Side-chain substitutions in a minibinder against a Burkholderiaceae DUF3455 protein

A binding site built largely from β-strands, with aliphatic and aromatic side chains lying among amides and charges, poses a problem of desolvation. Covering its nonpolar groups is favorable, but each polar group stripped of water carries a cost unless it finds a new partner. The target here, a DUF3455 domain-containing protein from Burkholderiaceae, presents such a site to a minibinder of 63 residues.

The target sequence, which may represent a single domain of the protein, is: MTLTASGVQNYSCEFDAQHQLGWVFKSPLATLYDASGHATVRHGAGPSWETEDGSRIVGHVLAQQPSETRASIPQLLLETHSTAGSGPLSAVRYVQRLHTVGGLAPTAPCSTEHQAGSSPYLADYVFYR

The starting binder sequence is: QSEDEETALRLLLEMKRRGGAILFGDDFSPDMREMYEAGVEEGDETEAERRAVVARVRRRLAR

This is the structural model for those sequences.
């Protein structure tokens, strides 16, 4: 099952080990659409994917490779497990994030600890059982 | 479990074929990495070839 994502990657301004401020990735927030344009899955922190009927999976990154598009977040392979519900996502064990566009940290430097930043992105998500 | 490993290996080989360099997570299984590297060495052009490579590599490395 392949869905198209439109959303944001959320960042926060945080001190690093050298006591310098920088953008730190925090969470995605996206809506995933089927081929007919229907909103099917919500994608959020965890990373997580959830259907309206309450089936929910959470993943962790196994591997990544550069995007096919410059200045874009990498393509990913994630391993997932069900955390709630019974539905379309319940048997999913792998998710790929492909064809990523955008989503990198804001180019303007951040100057205030905990300052929020968001970057829009597009991607295809492919779900495997 | 072995179906999960076959699926992961197939997807990694497909990603390598499509986009080149793969960076693995810190706790990625050493056994899976060995199988991936063996699969890359054998090479593949199609999904059928990838499935065949995965099956051979797993048998050879006792997976």
């Amino acid at each position: 099952m392949t869905l198209t994502a439109s959303g944001v990657q959320n960042y926060s301004c945080e001190f690093d080990a050298q006591h310098q401020l920088g953008w730190v990735f925090k969470s995605p927030l996206a809506t995933l659409y089927d081929a007919s344009g229907h909103a099917t899955v919500r994608h959020g922190a965890g990373p997580s994917w959830e259907t309206e009927d309450g089936s929910r999976i959470v993943g962790h990154v196994l591997a990544q490779q550069p995007s096919e598009t410059r200045a874009s977040i990498p393509q990913l392979l994630l391993e997932t497990h069900s955390t709630a519900g019974s539905g379309p996502l319940s048997a999913v064990r792998y998710v790929q994030r492909l064809h990523t566009v955008g989503g990198l940290a804001p180019t303007a430097p951040c100057s205030t600890e905990h300052q929020a930043g968001s970057s829009p992105y597009l991607a295809d998500y492919v779900f495997y059982r | 479990q072995s179906e999960d490993e076959e699926t992961a290996l197939r997807l990694l080989l497909e990603m390598k074929r499509r986009g080149g360099a793969i960076l693995f997570g810190d706790d990625f299984s050493p056994d899976m990495r060995e199988m991936y590297e063996a699969g890359v060495e054998e090479g593949d052009e199609t999904e059928a070839e990838r499935r065949a490579v995965v099956a051979r590599v797993r048998r050879r490395l006792a997976r």

Every structure and binding outcome described here is computed rather than measured. Each variant is made from, and compared with, the best design up to that point, called the reference. The first reference is the starting binder, which cannot be placed on the target with confidence.

If G20Y is made, binding to the target is likely to be poorer. The substitution puts a large aromatic ring on a binder loop position that previously had no side chain. Glycine can adopt backbone angles that are unfavorable for tyrosine, so the loop may be strained, but neither design has a reliable pose against which to check this. The reference keeps G20.

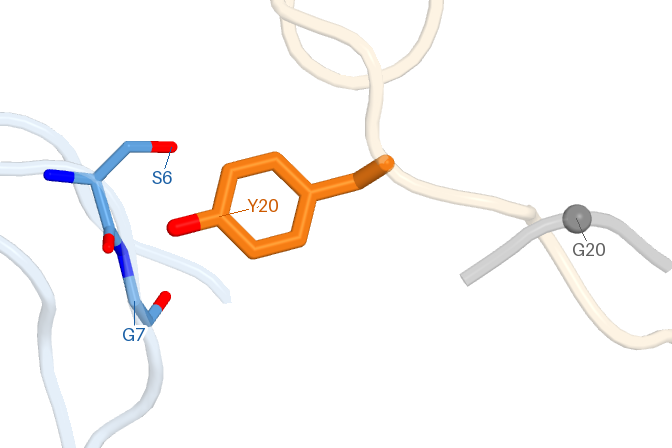
G20Y near target S6 and G7, with the previous binder overlaid on the new pose, the old side chain in gray, the new one in orange and target residues in blue. In every panel, a dashed line is a polar contact in that particular model; the text counts only contacts that most of the models share.

The binder with E5Q+R18I should, by prediction, bind the target less avidly than the reference. Both positions lie in helix 1 of the binder, and both lose a charge, one to a neutral amide and the other to a branched hydrocarbon. The placement remains uncertain, and the loss cannot be assigned to either substitution alone. Neither is retained.

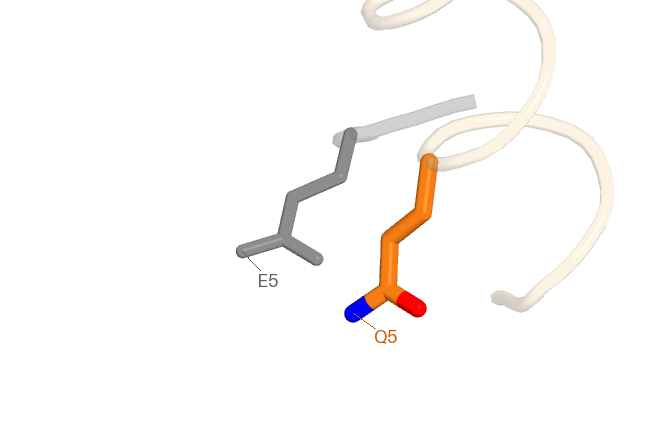
The E5Q substitution, with no target residue near enough to be drawn.

In the I22E variant, the binder's predicted hold on the target is weaker. A nonpolar loop residue becomes a carboxylate, which is much more costly to remove from water. That would matter if the position needs to be buried, although no dependable contacts are available before or after the change. I22 stays.

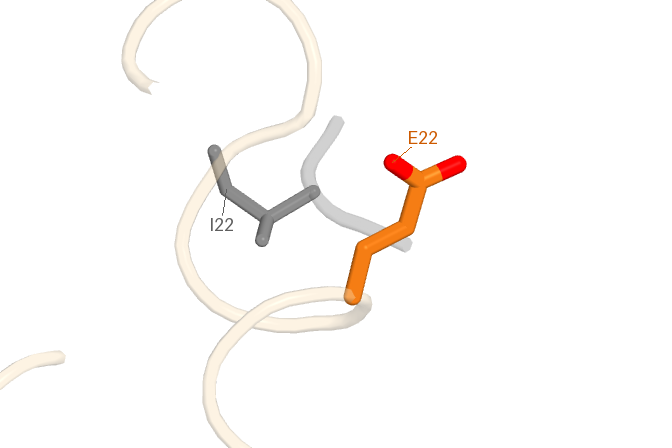
I22E, with the previous binder superimposed on the new pose and no target residue within drawing range.

With G19A, the binder may well bind the target less avidly, according to the computation. Only a methyl group is added, but it narrows the conformations open to the loop just after helix 1. Lost flexibility is no more than a conjecture, since the complex is again poorly defined, and the substitution is set aside.

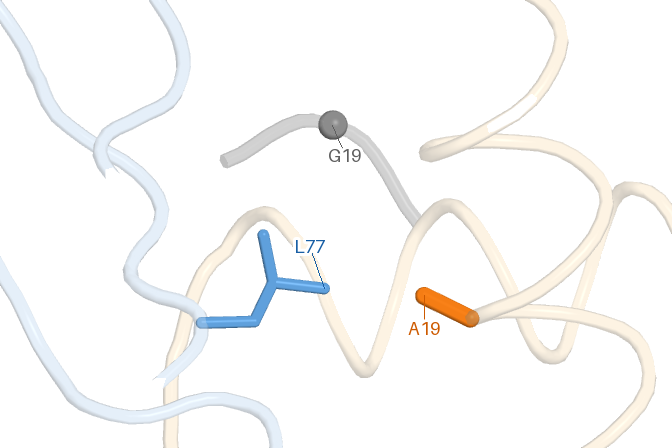
G19A and target L77, with the previous binder overlaid on the new pose.

If L11E is introduced into the binder, binding to the target is expected to weaken. Leucine on a helix commonly supplies a packing surface, either for its own fold or for a partner, and glutamate at this position in helix 1 would serve poorly in both roles. Without a trustworthy pose the two possibilities cannot be separated. The reference keeps L11.

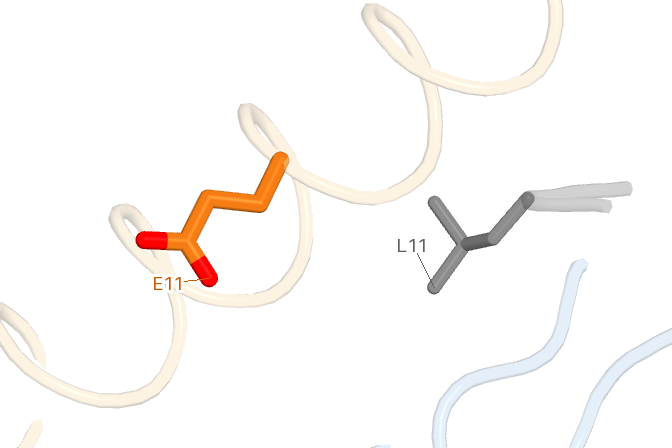
L11E, with the previous binder laid over the new pose and no target residue close enough to show.

As a variant of the reference, K16E is predicted to be a weaker binder of the target. It reverses a charge toward the C-terminal end of helix 1, where an acidic residue generally interacts less favorably with the helix dipole than a basic one. The binder still has no settled position on the target, so contacts offer no explanation. The starting design remains the reference.

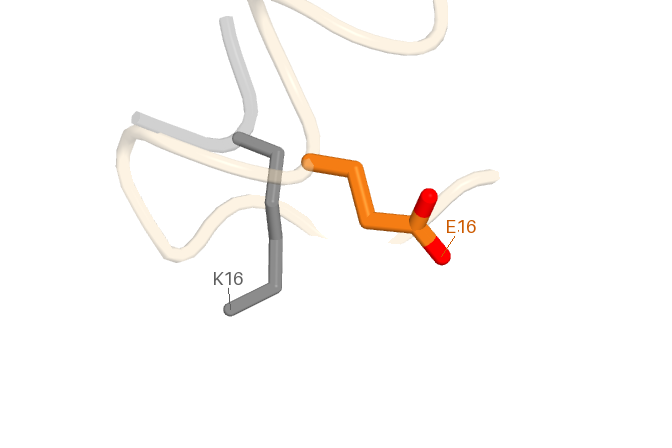
The K16E substitution, with no target residue in drawing range.

If L23T is made, binding to the target is likely to be far better. The binder now takes up a defined pose, in which the backbone of its loop residue T23 forms a hydrogen bond with the backbone of target Q64, a strand residue. Because this bond involves only main-chain atoms, the side chain presumably acts indirectly. Threonine is β-branched and favors extended conformations, so it may dispose the loop to lie alongside the target strand, and it tolerates exposure to water better than leucine. L23T becomes the reference.

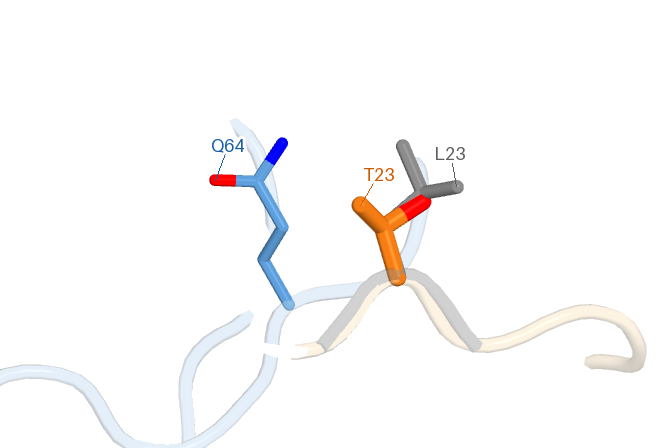
L23T shown with target Q64.

The binder with M35A should bind the target less avidly than the reference, on the computed evidence. Position 35 is in helix 2, and neither methionine nor alanine makes a persistent contact with the target, so the interface does not explain the loss. The long methionine side chain may instead help to hold the binder's own fold together. M35 is kept.

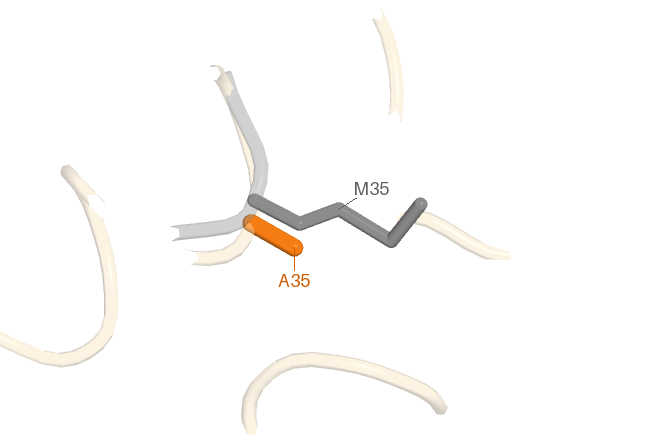
The M35A substitution, with no target residue near enough to appear.

In the A8I+A21P variant, the binder's modelled hold on the target is stronger. In helix 1, A8 rests against target Y94 only, whereas the larger I8 reaches both Y94 and L62. In the loop, A21 merely grazes target Q64, Q65 and P66, whereas P21 settles against P66. Elsewhere, the hydrogen bond from binder D4 to target Y94 changes from a backbone to a side-chain interaction, binder I22 gains contact with target Q65, and binder L11 loses its contact with Y94. Fuller nonpolar burial and a stiffer loop are both plausible causes, but neither substitution is tested alone. The pair is carried forward.

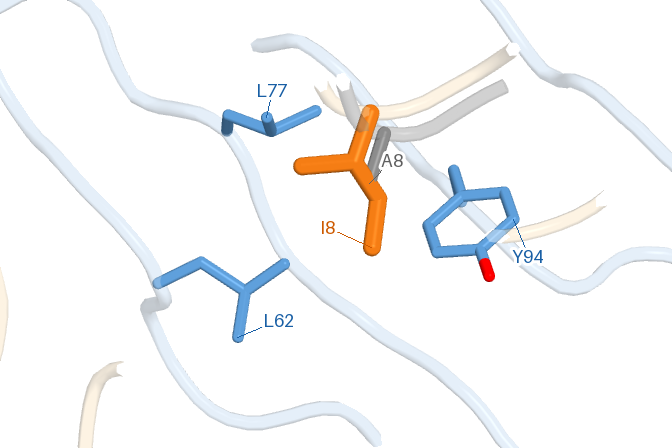
A8I shown with target L62, L77 and Y94.

With D44A, the prediction is that the binder may well bind the target more avidly. This loop position has no lasting contact with the target as either aspartate or alanine. At the interface, binder L11 regains its packing against target Y94, while binder I22 parts from target Q65. These shifts do not clearly account for the gain, which may arise indirectly from the binder's conformation or reduced negative charge. D44A joins the reference.

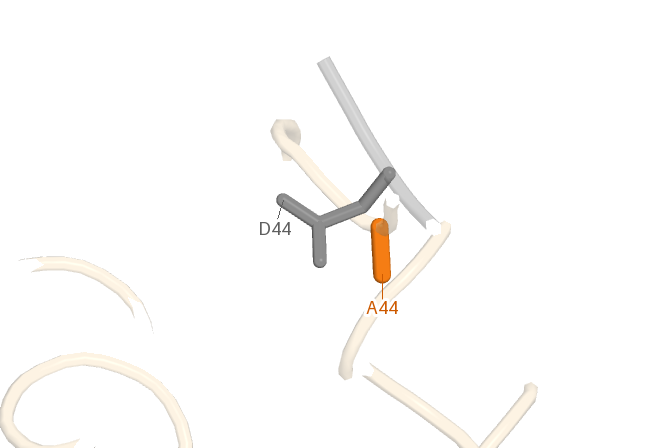
D44A, with the previous binder superimposed on the new pose and no target residue close enough to draw.

If G20Y is introduced into this binder, binding to the target is expected to weaken greatly. Binder G20 makes a backbone hydrogen bond to target Q65, and Y20 preserves it while laying its ring against Q65 and E68. Binder M15 gains contact with target A63 and Q64, as does binder I22 with Q65. However, binder D4 loses its hydrogen bond to target Y94, and binder F24 no longer rests on target A63. The ring seems to be accommodated at the expense of the fit elsewhere. Since tyrosine is also unfavorable in the starting design, this loop position probably suits a small, flexible residue, and G20 is retained.

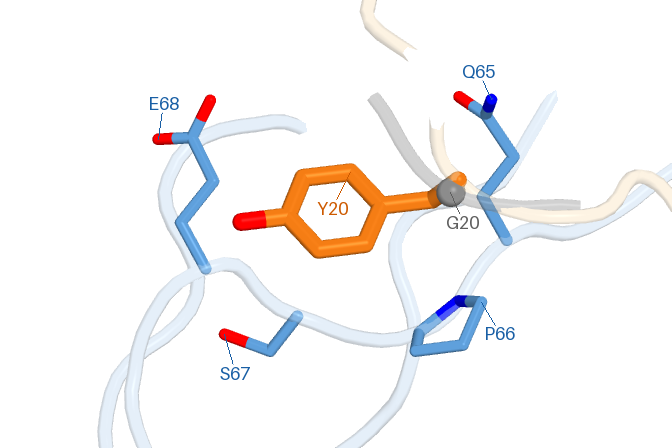
G20Y shown with target Q65, P66, S67 and E68.

As a variant of the reference, D4S is predicted to be about equally effective as a binder of the target. In helix 1, D4 forms a salt bridge with target R93 and a hydrogen bond to target Y94, whereas serine only brushes Y94. Meanwhile binder M15 gains packing against target A63 and Q64, and binder G19 gains a backbone hydrogen bond to target Q65. These may compensate, or the ion pair may be worth little once desolvation is paid for. With no advantage to serine, the reference keeps D4.

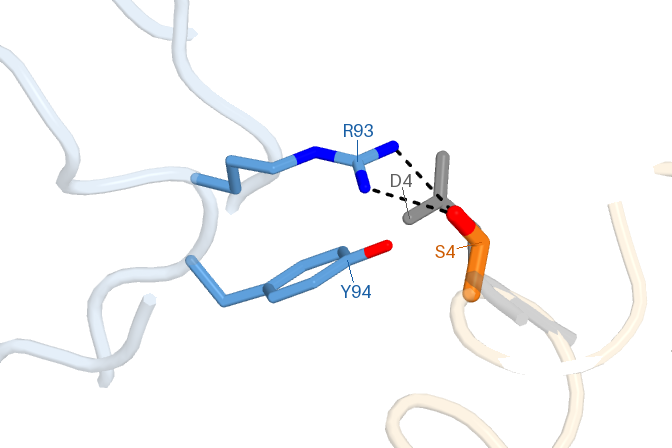
D4S shown with target R93 and Y94.

If R10V is made, binding to the target is likely to be comparable. R10, in helix 1, makes only glancing contact with target Y128, and valine makes no sustained contact at all, while binder I22 returns to target Q65. Tolerance of so large a change in length and charge suggests a peripheral position. The substitution is not adopted.

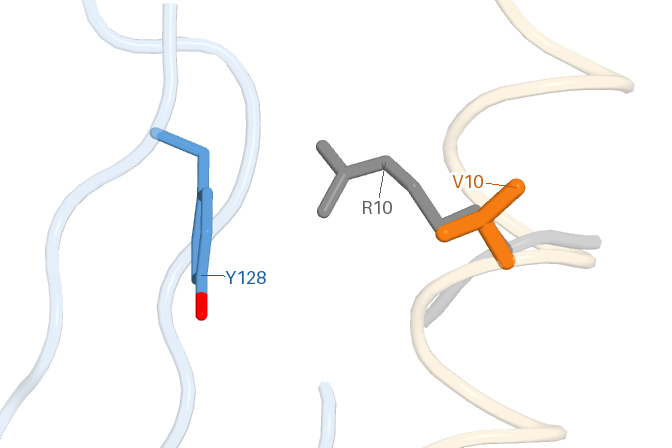
R10V shown with target Y128.

The binder with T7M should, as modelled, bind the target more avidly than the reference. Both residues pack from helix 1 against target Y94, and binder I22 again picks up its contact with target Q65. As the partner of position 7 is unchanged, the gain may lie in the quality of the contact, because a flexible, nonpolar methionine can mold itself to an aromatic ring better than a short, polar threonine. Methionine also has the higher helix propensity. T7M is carried into the reference.

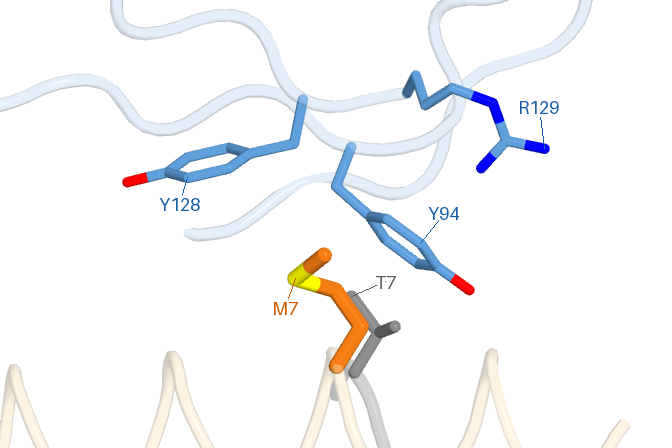
T7M shown with target Y94, Y128 and R129.

In the I8F variant, the binder's computed hold on the target is much weaker. F8 keeps the contacts that isoleucine makes with target L62 and Y94, and it extends to L77. Binder M7 also reaches target Y128 and binder M15 reaches target Q64, but the hydrogen bond from binder D4 to Y94 is lost, as is the packing of binder I22 against target Q65. The rigid ring is probably too bulky for this space and disturbs the seating of helix 1, so that touching more of the target brings no benefit. I8 remains.

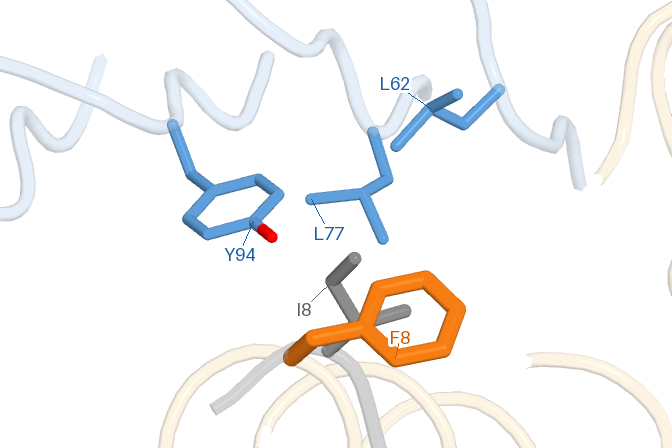
I8F shown with target L62, L77 and Y94.

With G19P, the binder may well bind the target much as before, by prediction. Binder G19 has only slight contact with target Q65, whereas P19 makes a backbone hydrogen bond to Q65 and lies against target E68. Binder M15 gains contact with target A63, Q64 and L77, and binder I22 loses contact with Q65, with no evident net effect. Because rigid proline is tolerated, the earlier result with alanine cannot reflect a general need for flexibility at this position, though the two are tested in different backgrounds. The reference keeps G19.

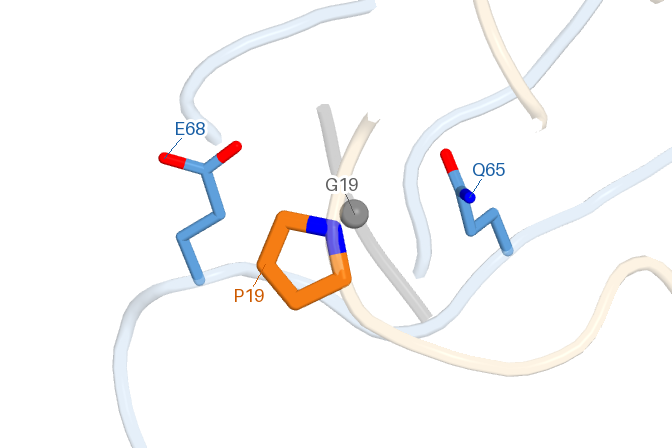
G19P shown with target Q65 and E68.

The best design of the series is therefore T7M+A8I+A21P+L23T+D44A. It is predicted to bind far better than the starting design, through a confidently modelled interface.

Its sequence is: QSEDEEMILRLLLEMKRRGGPITFGDDFSPDMREMYEAGVEEGAETEAERRAVVARVRRRLAR

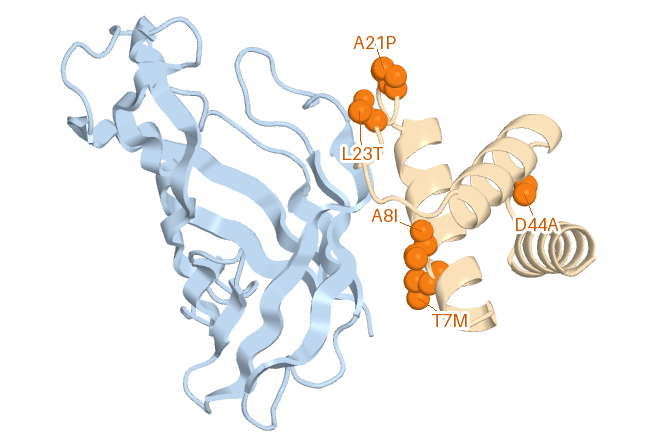
The whole final complex, with the target in pale blue, the binder in pale orange and the side chains that differ from the start as orange spheres.

The predictions favor a binder that combines a nonpolar helical face with a loop that pairs with a target strand. On helix 1, M7 covers target Y94, I8 spans target L62 and Y94, L11 meets target L77, Y94 and Y128, and L12 rests on L77. Flexible or aliphatic side chains of moderate size suit this face, whereas an aromatic ring at position 8 is strongly disfavored. Binder D4 pairs with target R93 and Y94, but both it and binder R10 can be replaced with little predicted effect.

Along the target strand, binder T23 and G25 bond backbone to backbone with target Q64 and L62, respectively, and binder M15 and G20 make backbone hydrogen bonds to target Q65. Around them, binder P21 packs against target P66, M15 and I22 against target Q65, F24 against target A63, and F28 against target L62. Here the predictions favor threonine over leucine at binder position 23 and glycine over tyrosine at 20, with proline at 21 supported only in combination with I8. Away from the interface they favor methionine at 35 and alanine at 44. They also argue against G19A, E5Q+R18I and glutamate at 11, 16 or 22, although that evidence comes from designs without a reliable pose. Above all, they favor a loop able to satisfy the target's backbone, and side chains that fill the available space without crowding it.